Designing a minibinder against the Pseudomonas needle protein SctF

Phenylalanine is the signature residue of this site, recurring along a mostly helical surface among smaller nonpolar side chains and scattered charges. The target is Pseudomonas SctF, the subunit that builds the needle filament of the type III secretion system, and the design is an 84-residue helical minibinder.

Target sequence: MADIGIPIEFPDDFLGRQADAFEKGAEKLKEALDEALEKLKDDASDPALLAAYQTAFSSYTVFRNAQTNTIKGFKDIDMAIIQAAR

Starting binder sequence: SEEALREVIRKSKGLMRSLEAIARHLNGPSRRRASRLRRKALRDIKKMEDPRDIHKIMRRFVRRFSRTLMSDDNIERIAIIIIQ

In silico complex, binder last:
């Protein structure tokens, strides 16, 4: 199971599988982001390298938001269902 | 209770809307698939009789949406844009 940097609070196999899948995708994007940053450090005045880095950062952030929204959103739905059953 | 059911439906719609906003970063076929998945889930929620069915509906939606978003093609496209 890939480490997502934040502990999985639900032991539900479904949430764990989704968190692992998101983390694997995020690791690939993080590697690409790190590579873009290293290229930019080597030539910080190149506008193409700056644009590539900004795009990488935006894409990574969007993907992390999807990860967070999915986990938190499903957790909130689960809690609402539990409260409705009371 | 009706209030509790409305809250579950509201949170479910919110999650779908949040994820669909991210789908705008997908290619055309993947965006269309994400849109179809959302419409199907909304129809199922509208017709459900038991609030517990929404858990099943949303698990199916999340699983299929996640596969679309995290397909090797979509992840690779984003990474290629970054590197090139």
């Amino acid at each position: 199971m890939a480490d997502i940097g934040i502990p999985i609070e639900f032991p539900d196999d479904f949430l764990g599988r989704q968190a692992d899948a998101f983390e694997k995708g995020a690791e690939k994007l993080k590697e690409a982001l790190d590579e873009a940053l290293e290229k930019l450090k080597d030539d910080a005045s190149d506008p193409a390298l700056l644009a590539a880095y900004q795009t990488a950062f935006s894409s990574y952030t969007v993907f992390r938001n999807a990860q967070t929204n999915t986990i938190k959103g499903f957790k909130d739905i689960d809690m609402a269902i539990i409260q409705a059953a009371r | 209770s009706e209030e509790a059911l409305r809250e579950v439906i509201r949170k479910s719609k919110g999650l779908m809307r949040s994820l669909e906003a991210i789908a705008r970063h997908l290619n055309g076929p993947s965006r269309r698939r994400a849109s179809r998945l959302r419409r199907k889930a909304l129809r199922d929620i509208k017709k459900m009789e038991d609030p517990r069915d929404i858990h099943k509906i949303m698990r199916r939606f999340v699983r299929r949406f996640s596969r679309t978003l995290m397909s090797d093609d979509n992840i690779e496209r984003i990474a290629i844009i970054i590197i090139q």

Every structure and change in binding described here comes from computation, with nothing measured at the bench. Each candidate carries one or more replacements and is compared with the reference, the best design so far. The first reference is the starting design, which cannot be placed reliably on the target.

Candidate 1. V62H and M70V in binder helix 3, with I83R in helix 4, are predicted to be neutral. Two nonpolar side chains become polar or charged, and a flexible methionine becomes a short, branched valine. Neither design settles into a dependable position, so there are no contacts to compare, and the reference stays.

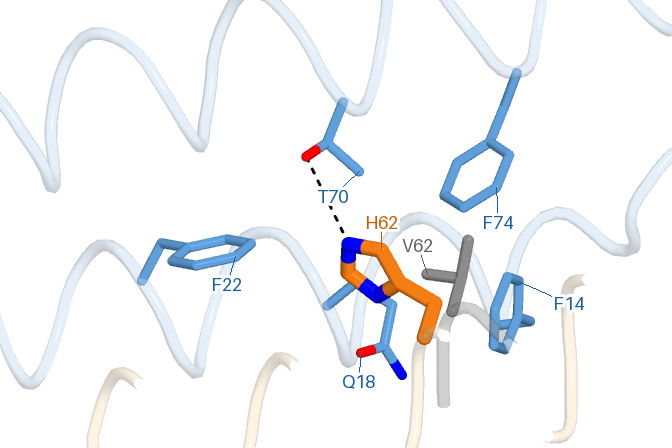
Binder replacement V62H is shown with the old side chain in gray, the new one in orange, and target residues, including Phe14, Gln18 and Phe74, in blue. Each close-up shows one of several predicted models, with close polar atoms joined by dashes; the description keeps to bonds found in a majority of the models.

Candidate 2. With I75F, I78L and A79P, all in binder helix 4, predicted affinity holds level. The set adds an aromatic ring, moves a side-chain branch and introduces proline, which tends to disrupt helices. The binder's placement remains uncertain, and none of these replacements is kept.

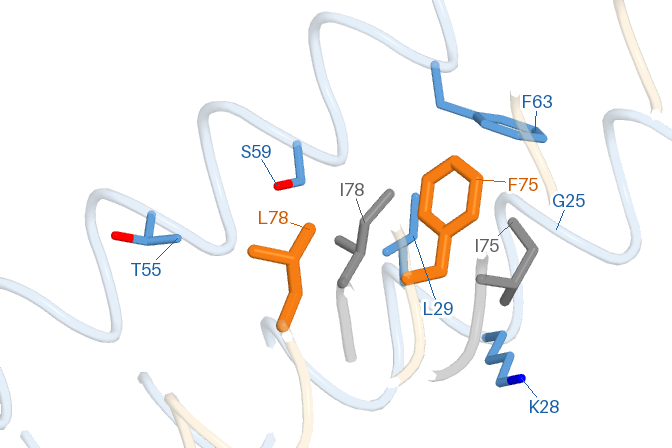
Binder replacements I75F and I78L appear with target residues including Lys28, Leu29, Ser59 and Phe63.

Candidate 3. L19K, in binder helix 1, scores about the same as the reference and is set aside. It trades a hydrophobic leucine for a positive charge. With no credible docking before or after, the tie says little about what this position would need in a formed interface.

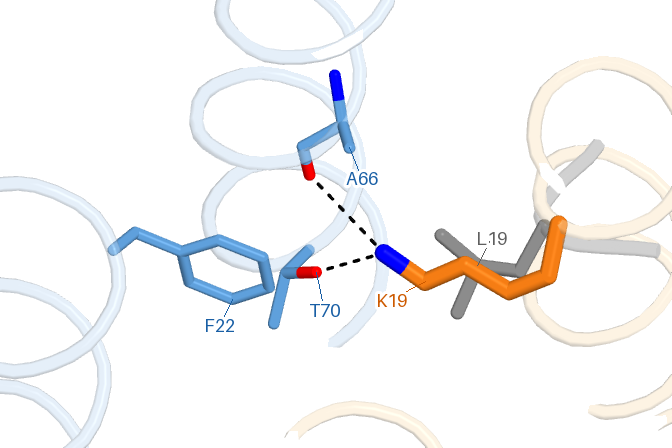
Binder replacement L19K is drawn with target Phe22, Ala66 and Thr70.

Candidate 4. S1N, in the loop at the binder's amino terminus, leaves predicted affinity essentially unchanged. One small polar residue replaces another, the arrangement of the two chains stays unresolved, and the reference keeps its serine.

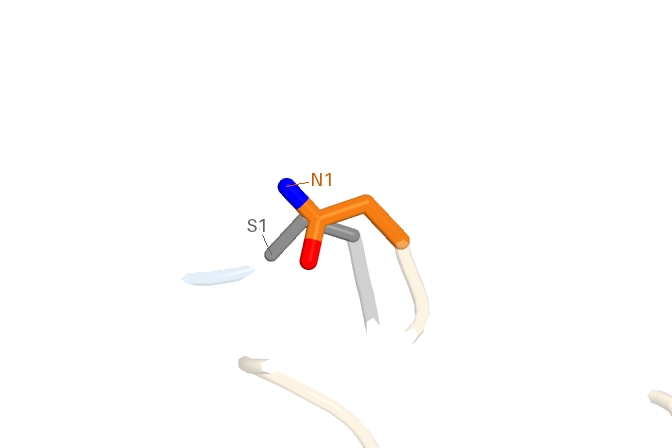
Binder replacement S1N is shown with the old binder laid onto the new pose and no target residue close enough to draw.

Candidate 5. S12I in binder helix 1, R59K in helix 3 and A79Y in helix 4 are together predicted to be neutral. Positions 12 and 79 gain bulk, while position 59 keeps its positive charge. The added surface brings no well-defined complex, and the set is dropped.

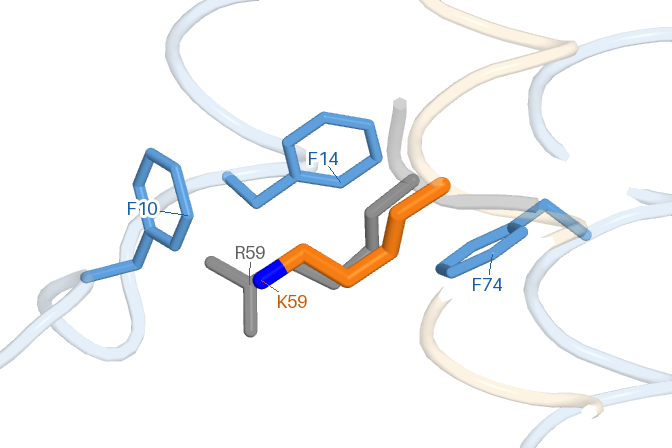
Binder replacement R59K appears with target Phe10, Phe14 and Phe74.

Candidate 6. Combining R59I and V62L in binder helix 3 with I78W in helix 4 gives a design expected to bind about as well as the reference. All three new side chains are hydrophobic, yet the binder still finds no definite place on the target. Extra nonpolar surface alone seems insufficient, and the reference stands.

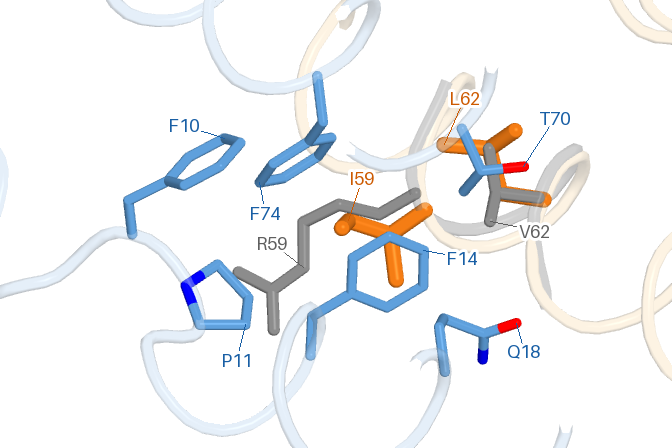
Binder replacements V62L and R59I are drawn with target residues including Phe10, Phe14, Gln18 and Phe74.

Candidate 7. I83N, near the end of binder helix 4, scores level with the reference. A polar amide takes the place of a branched hydrocarbon, but neither complex is defined well enough to show what either side chain meets. Binder Ile83 stays.

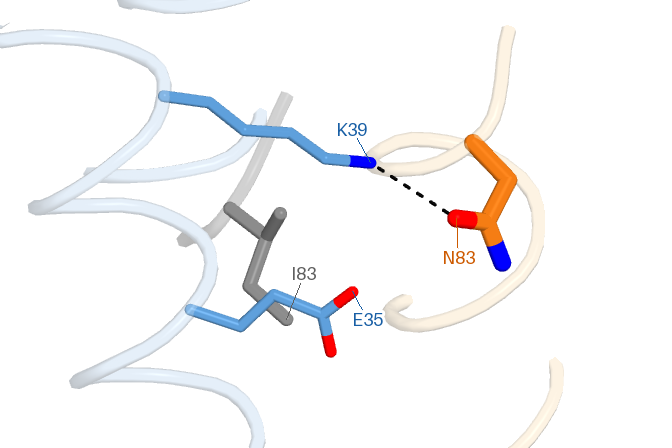
Binder replacement I83N is shown with target Glu35 and Lys39, the old binder laid onto the new pose.

Candidate 8. With L15I, in binder helix 1, predicted affinity rises. Where the leucine design has no reliable placement, binder Ile15 now rests against target Thr70, Gly73 and Phe74. Leucine and isoleucine are the same size, but isoleucine branches closer to the backbone. That shape plausibly suits the shallow hollow left by a glycine between larger neighbours. As the only change, L15I earns the credit, and this candidate becomes the reference.

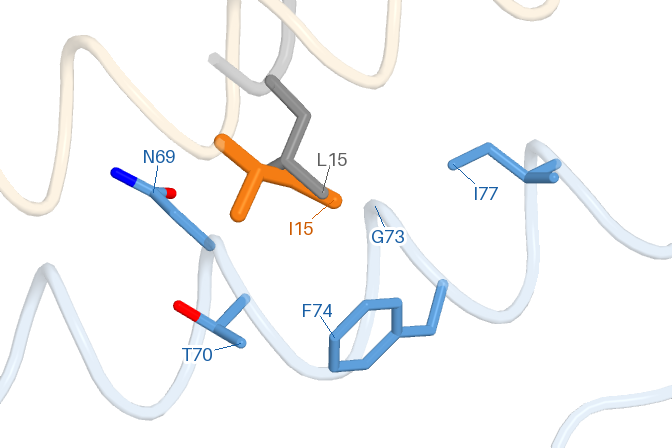
Binder replacement L15I appears with target Asn69, Thr70, Gly73, Phe74 and Ile77.

Candidate 9. S12I and S18T in binder helix 1, with R52P in helix 3, are predicted to be strongly deleterious. In the reference, binder Ser12 grazes target Ile77, Ser18 hydrogen-bonds to target Asn69, and Arg52 lies against target Ile6 and Ile81. The candidate loses its defined placement and is discarded. Proline may distort helix 3, or the branched side chains may crowd helix 1's contacts, but these effects cannot be separated.

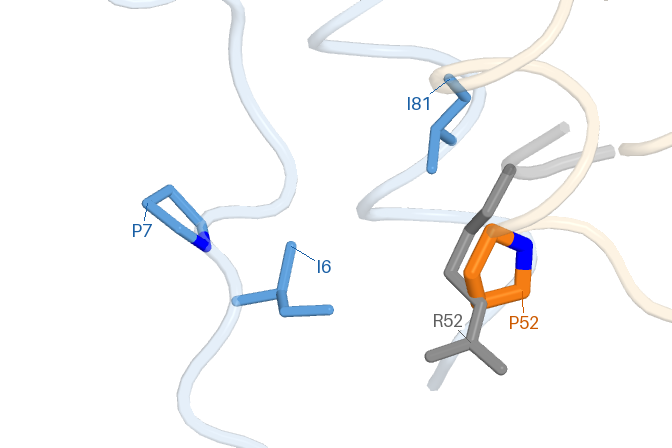
Binder replacement R52P is drawn with target Ile6, Pro7 and Ile81.

Candidate 10. Predicted affinity falls steeply with I22L in binder helix 1 and R52M and S66P in helix 3. Beforehand, binder Ile22 meets target Phe63 and Ala66, Arg52 meets target Ile6 and Ile81, and Ser66 hydrogen-bonds to target Gln18. Afterwards, no trustworthy complex remains. Proline is a reasonable suspect because it removes a hydroxyl and interrupts the helix's backbone hydrogen bonds, though it is not tested alone. The reference is retained.

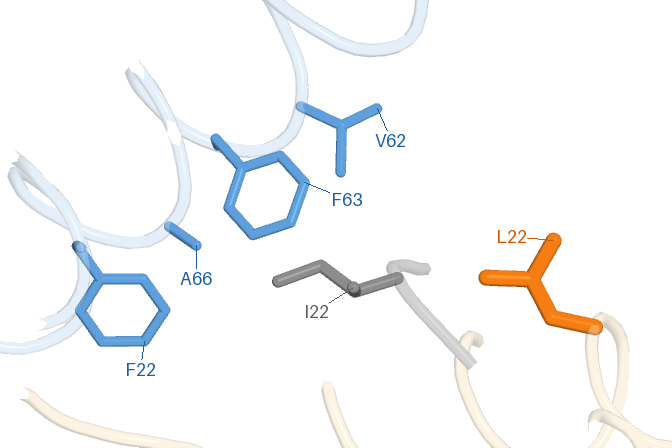
Binder replacement I22L is shown with target Phe22, Val62, Phe63 and Ala66, the candidate laid onto the reference's pose.

Candidate 11. The design carrying I15Q, S66Y and I83W, in binder helices 1, 3 and 4 respectively, is expected to be a much weaker binder and is not kept. Its position on the target becomes uncertain. Glutamine puts a polar amide where binder Ile15 fits against target Thr70, Gly73 and Phe74, probably a poor exchange. Large rings also replace binder Ser66, the partner of target Gln18, and Ile83, which skims target Ala32, Glu35, Lys39 and Ala52, so crowding could contribute.

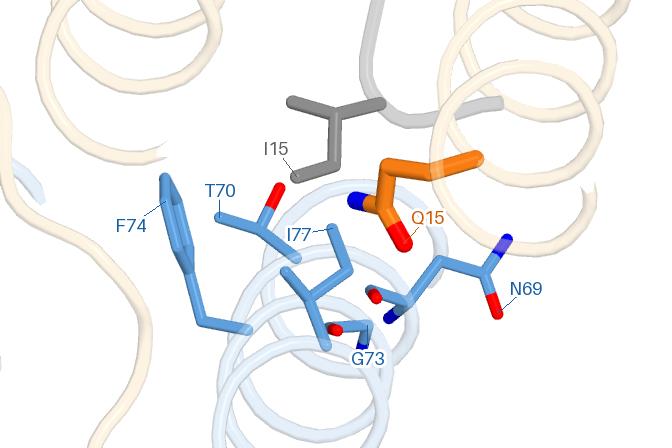
Binder replacement I15Q appears with target residues including Thr70, Gly73 and Phe74.

Candidate 12. H25Q in binder helix 1, joined by M58E and M70I in helix 3, scores below the reference. Binder His25 only brushes target Ser59 in the reference, whereas Met58 leans on target Phe10 and Met70 on target Ala21, Phe22 and Phe63. The candidate cannot be docked with confidence and is dropped. A carboxylate beside a phenylalanine may be costly, and isoleucine may lack methionine's reach, but neither explanation is isolated.

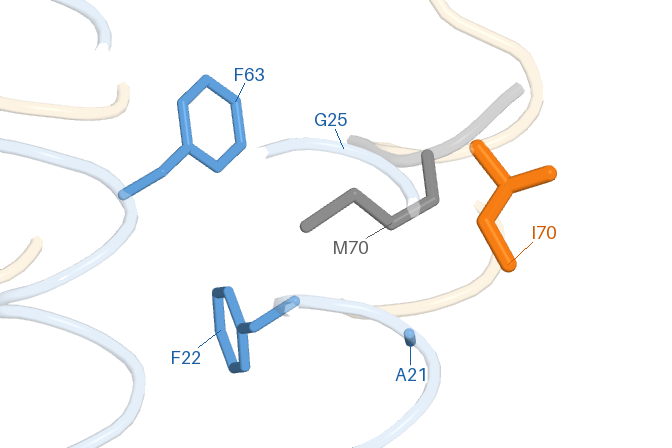
Binder replacement M70I is drawn with target Ala21, Phe22, Gly25 and Phe63, the candidate laid onto the reference's pose.

Candidate 13. Predicted affinity rises sharply with I22L in binder helix 1 and R59E and R63E in helix 3. Binder Arg63 has only glancing contact with target Gln18, while Glu63 hydrogen-bonds to it and forms a salt bridge with target Arg17. Binder Glu59 keeps the arginine's contacts with target Phe10, Pro11 and Phe14, and Leu22 adds target Val62 to Phe63 and Ala66. Elsewhere, packing is lost between binder Val8 and target Ile77, and between binder His55 and target Pro7. Reversing two charges on an arginine-rich helix plausibly eases its approach to target Arg17, although the gain belongs to the whole set. All three enter the reference, which also suggests that I22L alone does not explain candidate 10.

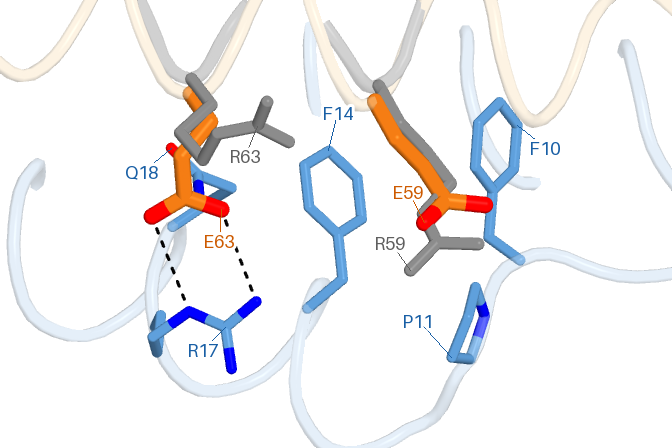
Binder replacements R59E and R63E appear with target Phe10, Pro11, Phe14, Arg17 and Gln18.

Candidate 14. A23K and H25L in binder helix 1, with I78L in helix 4, are predicted to be beneficial. Position 23 has no lasting target contact either way. Binder His25 has none in the current reference, but Leu25 lightly meets target Leu29, Ser59 and Phe63, and Leu78 brushes target Leu29 and Ser59 as the isoleucine does. Elsewhere, binder Arg24 gains a hydrogen bond to target Ser58, Leu69 gains contact with target Phe63, and Met70 exchanges target Phe22 for Gly25. The benefit may therefore come partly from neighbours settling differently. All three replacements are carried forward.

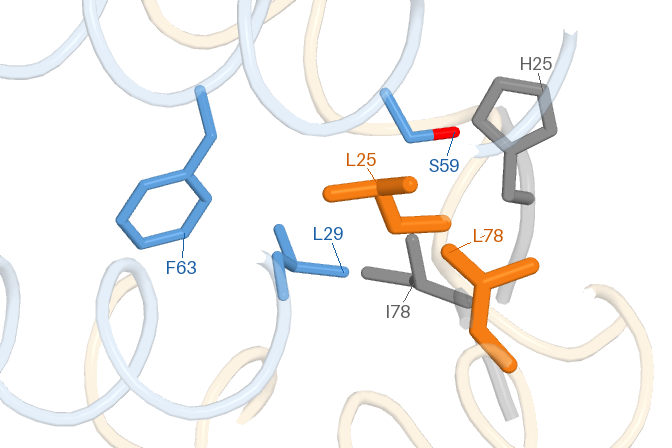
Binder replacements I78L and H25L are shown with target Leu29, Ser59 and Phe63.

Candidate 15. E76L, in binder helix 4, makes no appreciable difference to predicted affinity. Binder Glu76 forms a salt bridge with target Lys28, whereas leucine makes no persistent target contact. The bridge seems to contribute little, as often happens when water competes for both charges. The reference keeps Glu76.

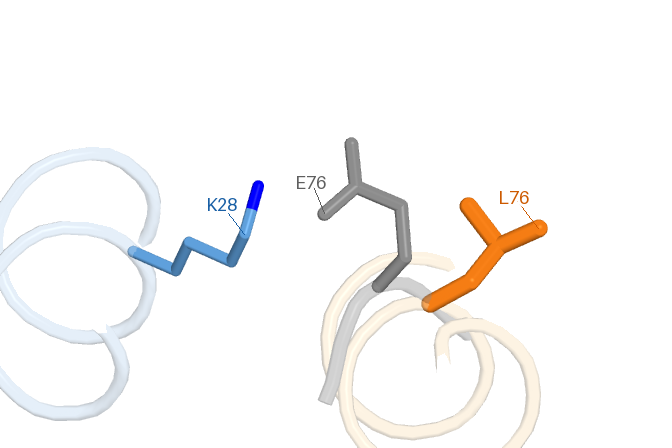
Binder replacement E76L is drawn with target Lys28.

Candidate 16. M58G, in binder helix 3, scores far below the reference. Binder Met58 presses against target Phe10, while glycine only skims target Gln18 and Phe74, and the binder shifts. Binder Val8 and Ile54 pick up target Ile77, and His55 picks up target Phe14. However, binder Glu7 leaves target Ala80, Arg52 leaves target Ile6, and Lys11 loses its salt bridge with target Asp76. Glycine probably both leaves a gap and loosens the helix. This single change shows that Met58 matters to the prediction, and it stays.

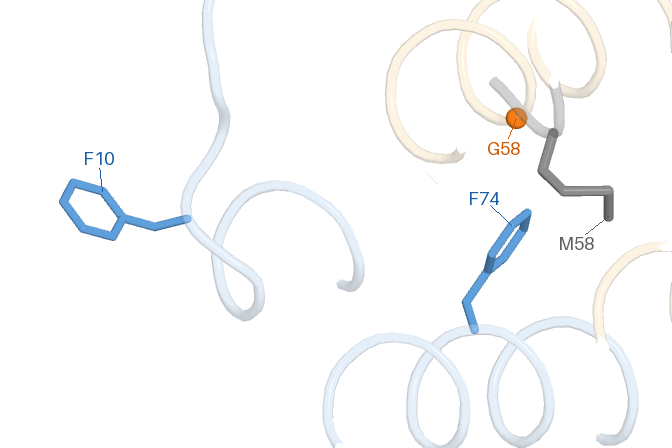
Binder replacement M58G appears with target Phe10 and Phe74.

Candidate 17. S1K at the binder's amino terminus, A21Y in helix 1 and R52M in helix 3 are expected to give a much weaker binder. Position 1 still has no stable target contact, and position 21 still just reaches target Val62. Binder Met52 lies against target Phe10 and Ile81, where Arg52 meets target Ile6. Binder His55 loses target Ile8 and Glu9, Val8 moves from target Ile81 to Ile77, Pro51 gains target Ile81, and Ser18 gains a hydrogen bond to target Asn69. A poorer hold on the target's amino-terminal loop may explain the result, though no single replacement can be blamed. The set is discarded.

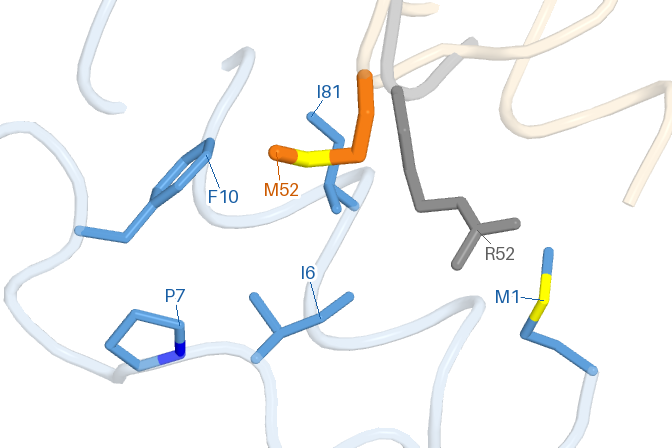
Binder replacement R52M is shown with target residues including Ile6, Pro7, Phe10 and Ile81.

Candidate 18. With K11D, R52I and E76H, in binder helices 1, 3 and 4 respectively, predicted affinity falls a long way. In the reference, binder Lys11 lies along target Asp76 and Ile77 and pairs with the aspartate's charge, Arg52 meets target Ile6, and Glu76 pairs with target Lys28. The candidate has no dependable placement and is not kept. Repulsion between binder Asp11 and target Asp76 is a plausible cause, as is losing Arg52. Candidate 15 suggests that losing the Lys28 bridge matters less.

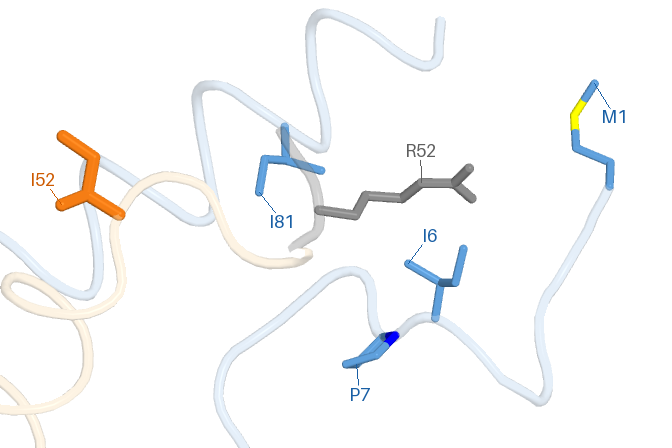
Binder replacement R52I is drawn with target Met1, Ile6, Pro7 and Ile81, the candidate laid onto the reference's pose.

The best design overall is candidate 14, which carries L15I, I22L, A23K, H25L, R59E, R63E and I78L. Its predicted affinity is far above that of the start, and its interface is modelled with confidence.

Final binder sequence: SEEALREVIRKSKGIMRSLEALKRLLNGPSRRRASRLRRKALRDIKKMEDPRDIHKIMERFVERFSRTLMSDDNIERLAIIIIQ

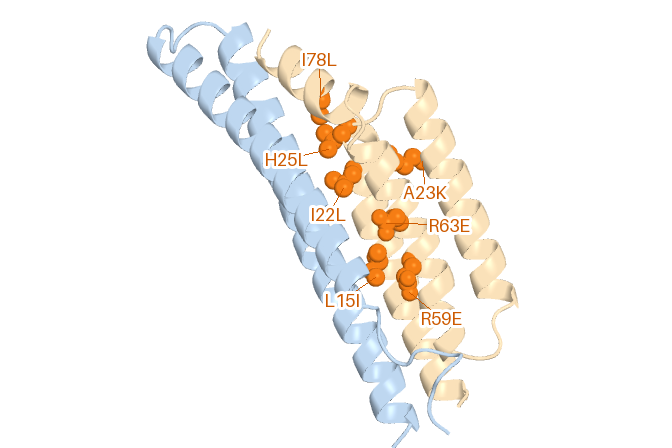
The whole final complex is shown with the target in pale blue, the binder in pale orange, and side chains that differ from the start as orange spheres.

The predictions favor a binder that covers SctF's phenylalanines with well-fitted nonpolar side chains. The clearest evidence, from single replacements, supports isoleucine at binder position 15, against target Thr70, Gly73 and Phe74, and methionine over glycine at position 58, against target Phe10. In the final model, binder Leu19 covers target Phe22, Leu22 and Leu69 share target Phe63, and Val62 meets target Phe14 and Phe74. Binder Met70, Ile75, Ile82 and Ile83 extend this nonpolar surface.

Around that core, the predictions favor complementary charges, with binder Glu63 facing target Arg17 and binder Lys11 facing target Asp76. They also favor keeping binder Arg52, His55 and Glu59 along the target's amino-terminal loop, though all these preferences rest on combined replacements and modelled contacts. Every candidate that replaces Arg52 scores far lower, always with other changes present, while the salt bridge from binder Glu76 appears dispensable. The predictions argue most directly against glycine at binder position 58, and more tentatively against proline in helix 3, polar or charged side chains at positions 15 and 58, and a negative charge opposite target Asp76.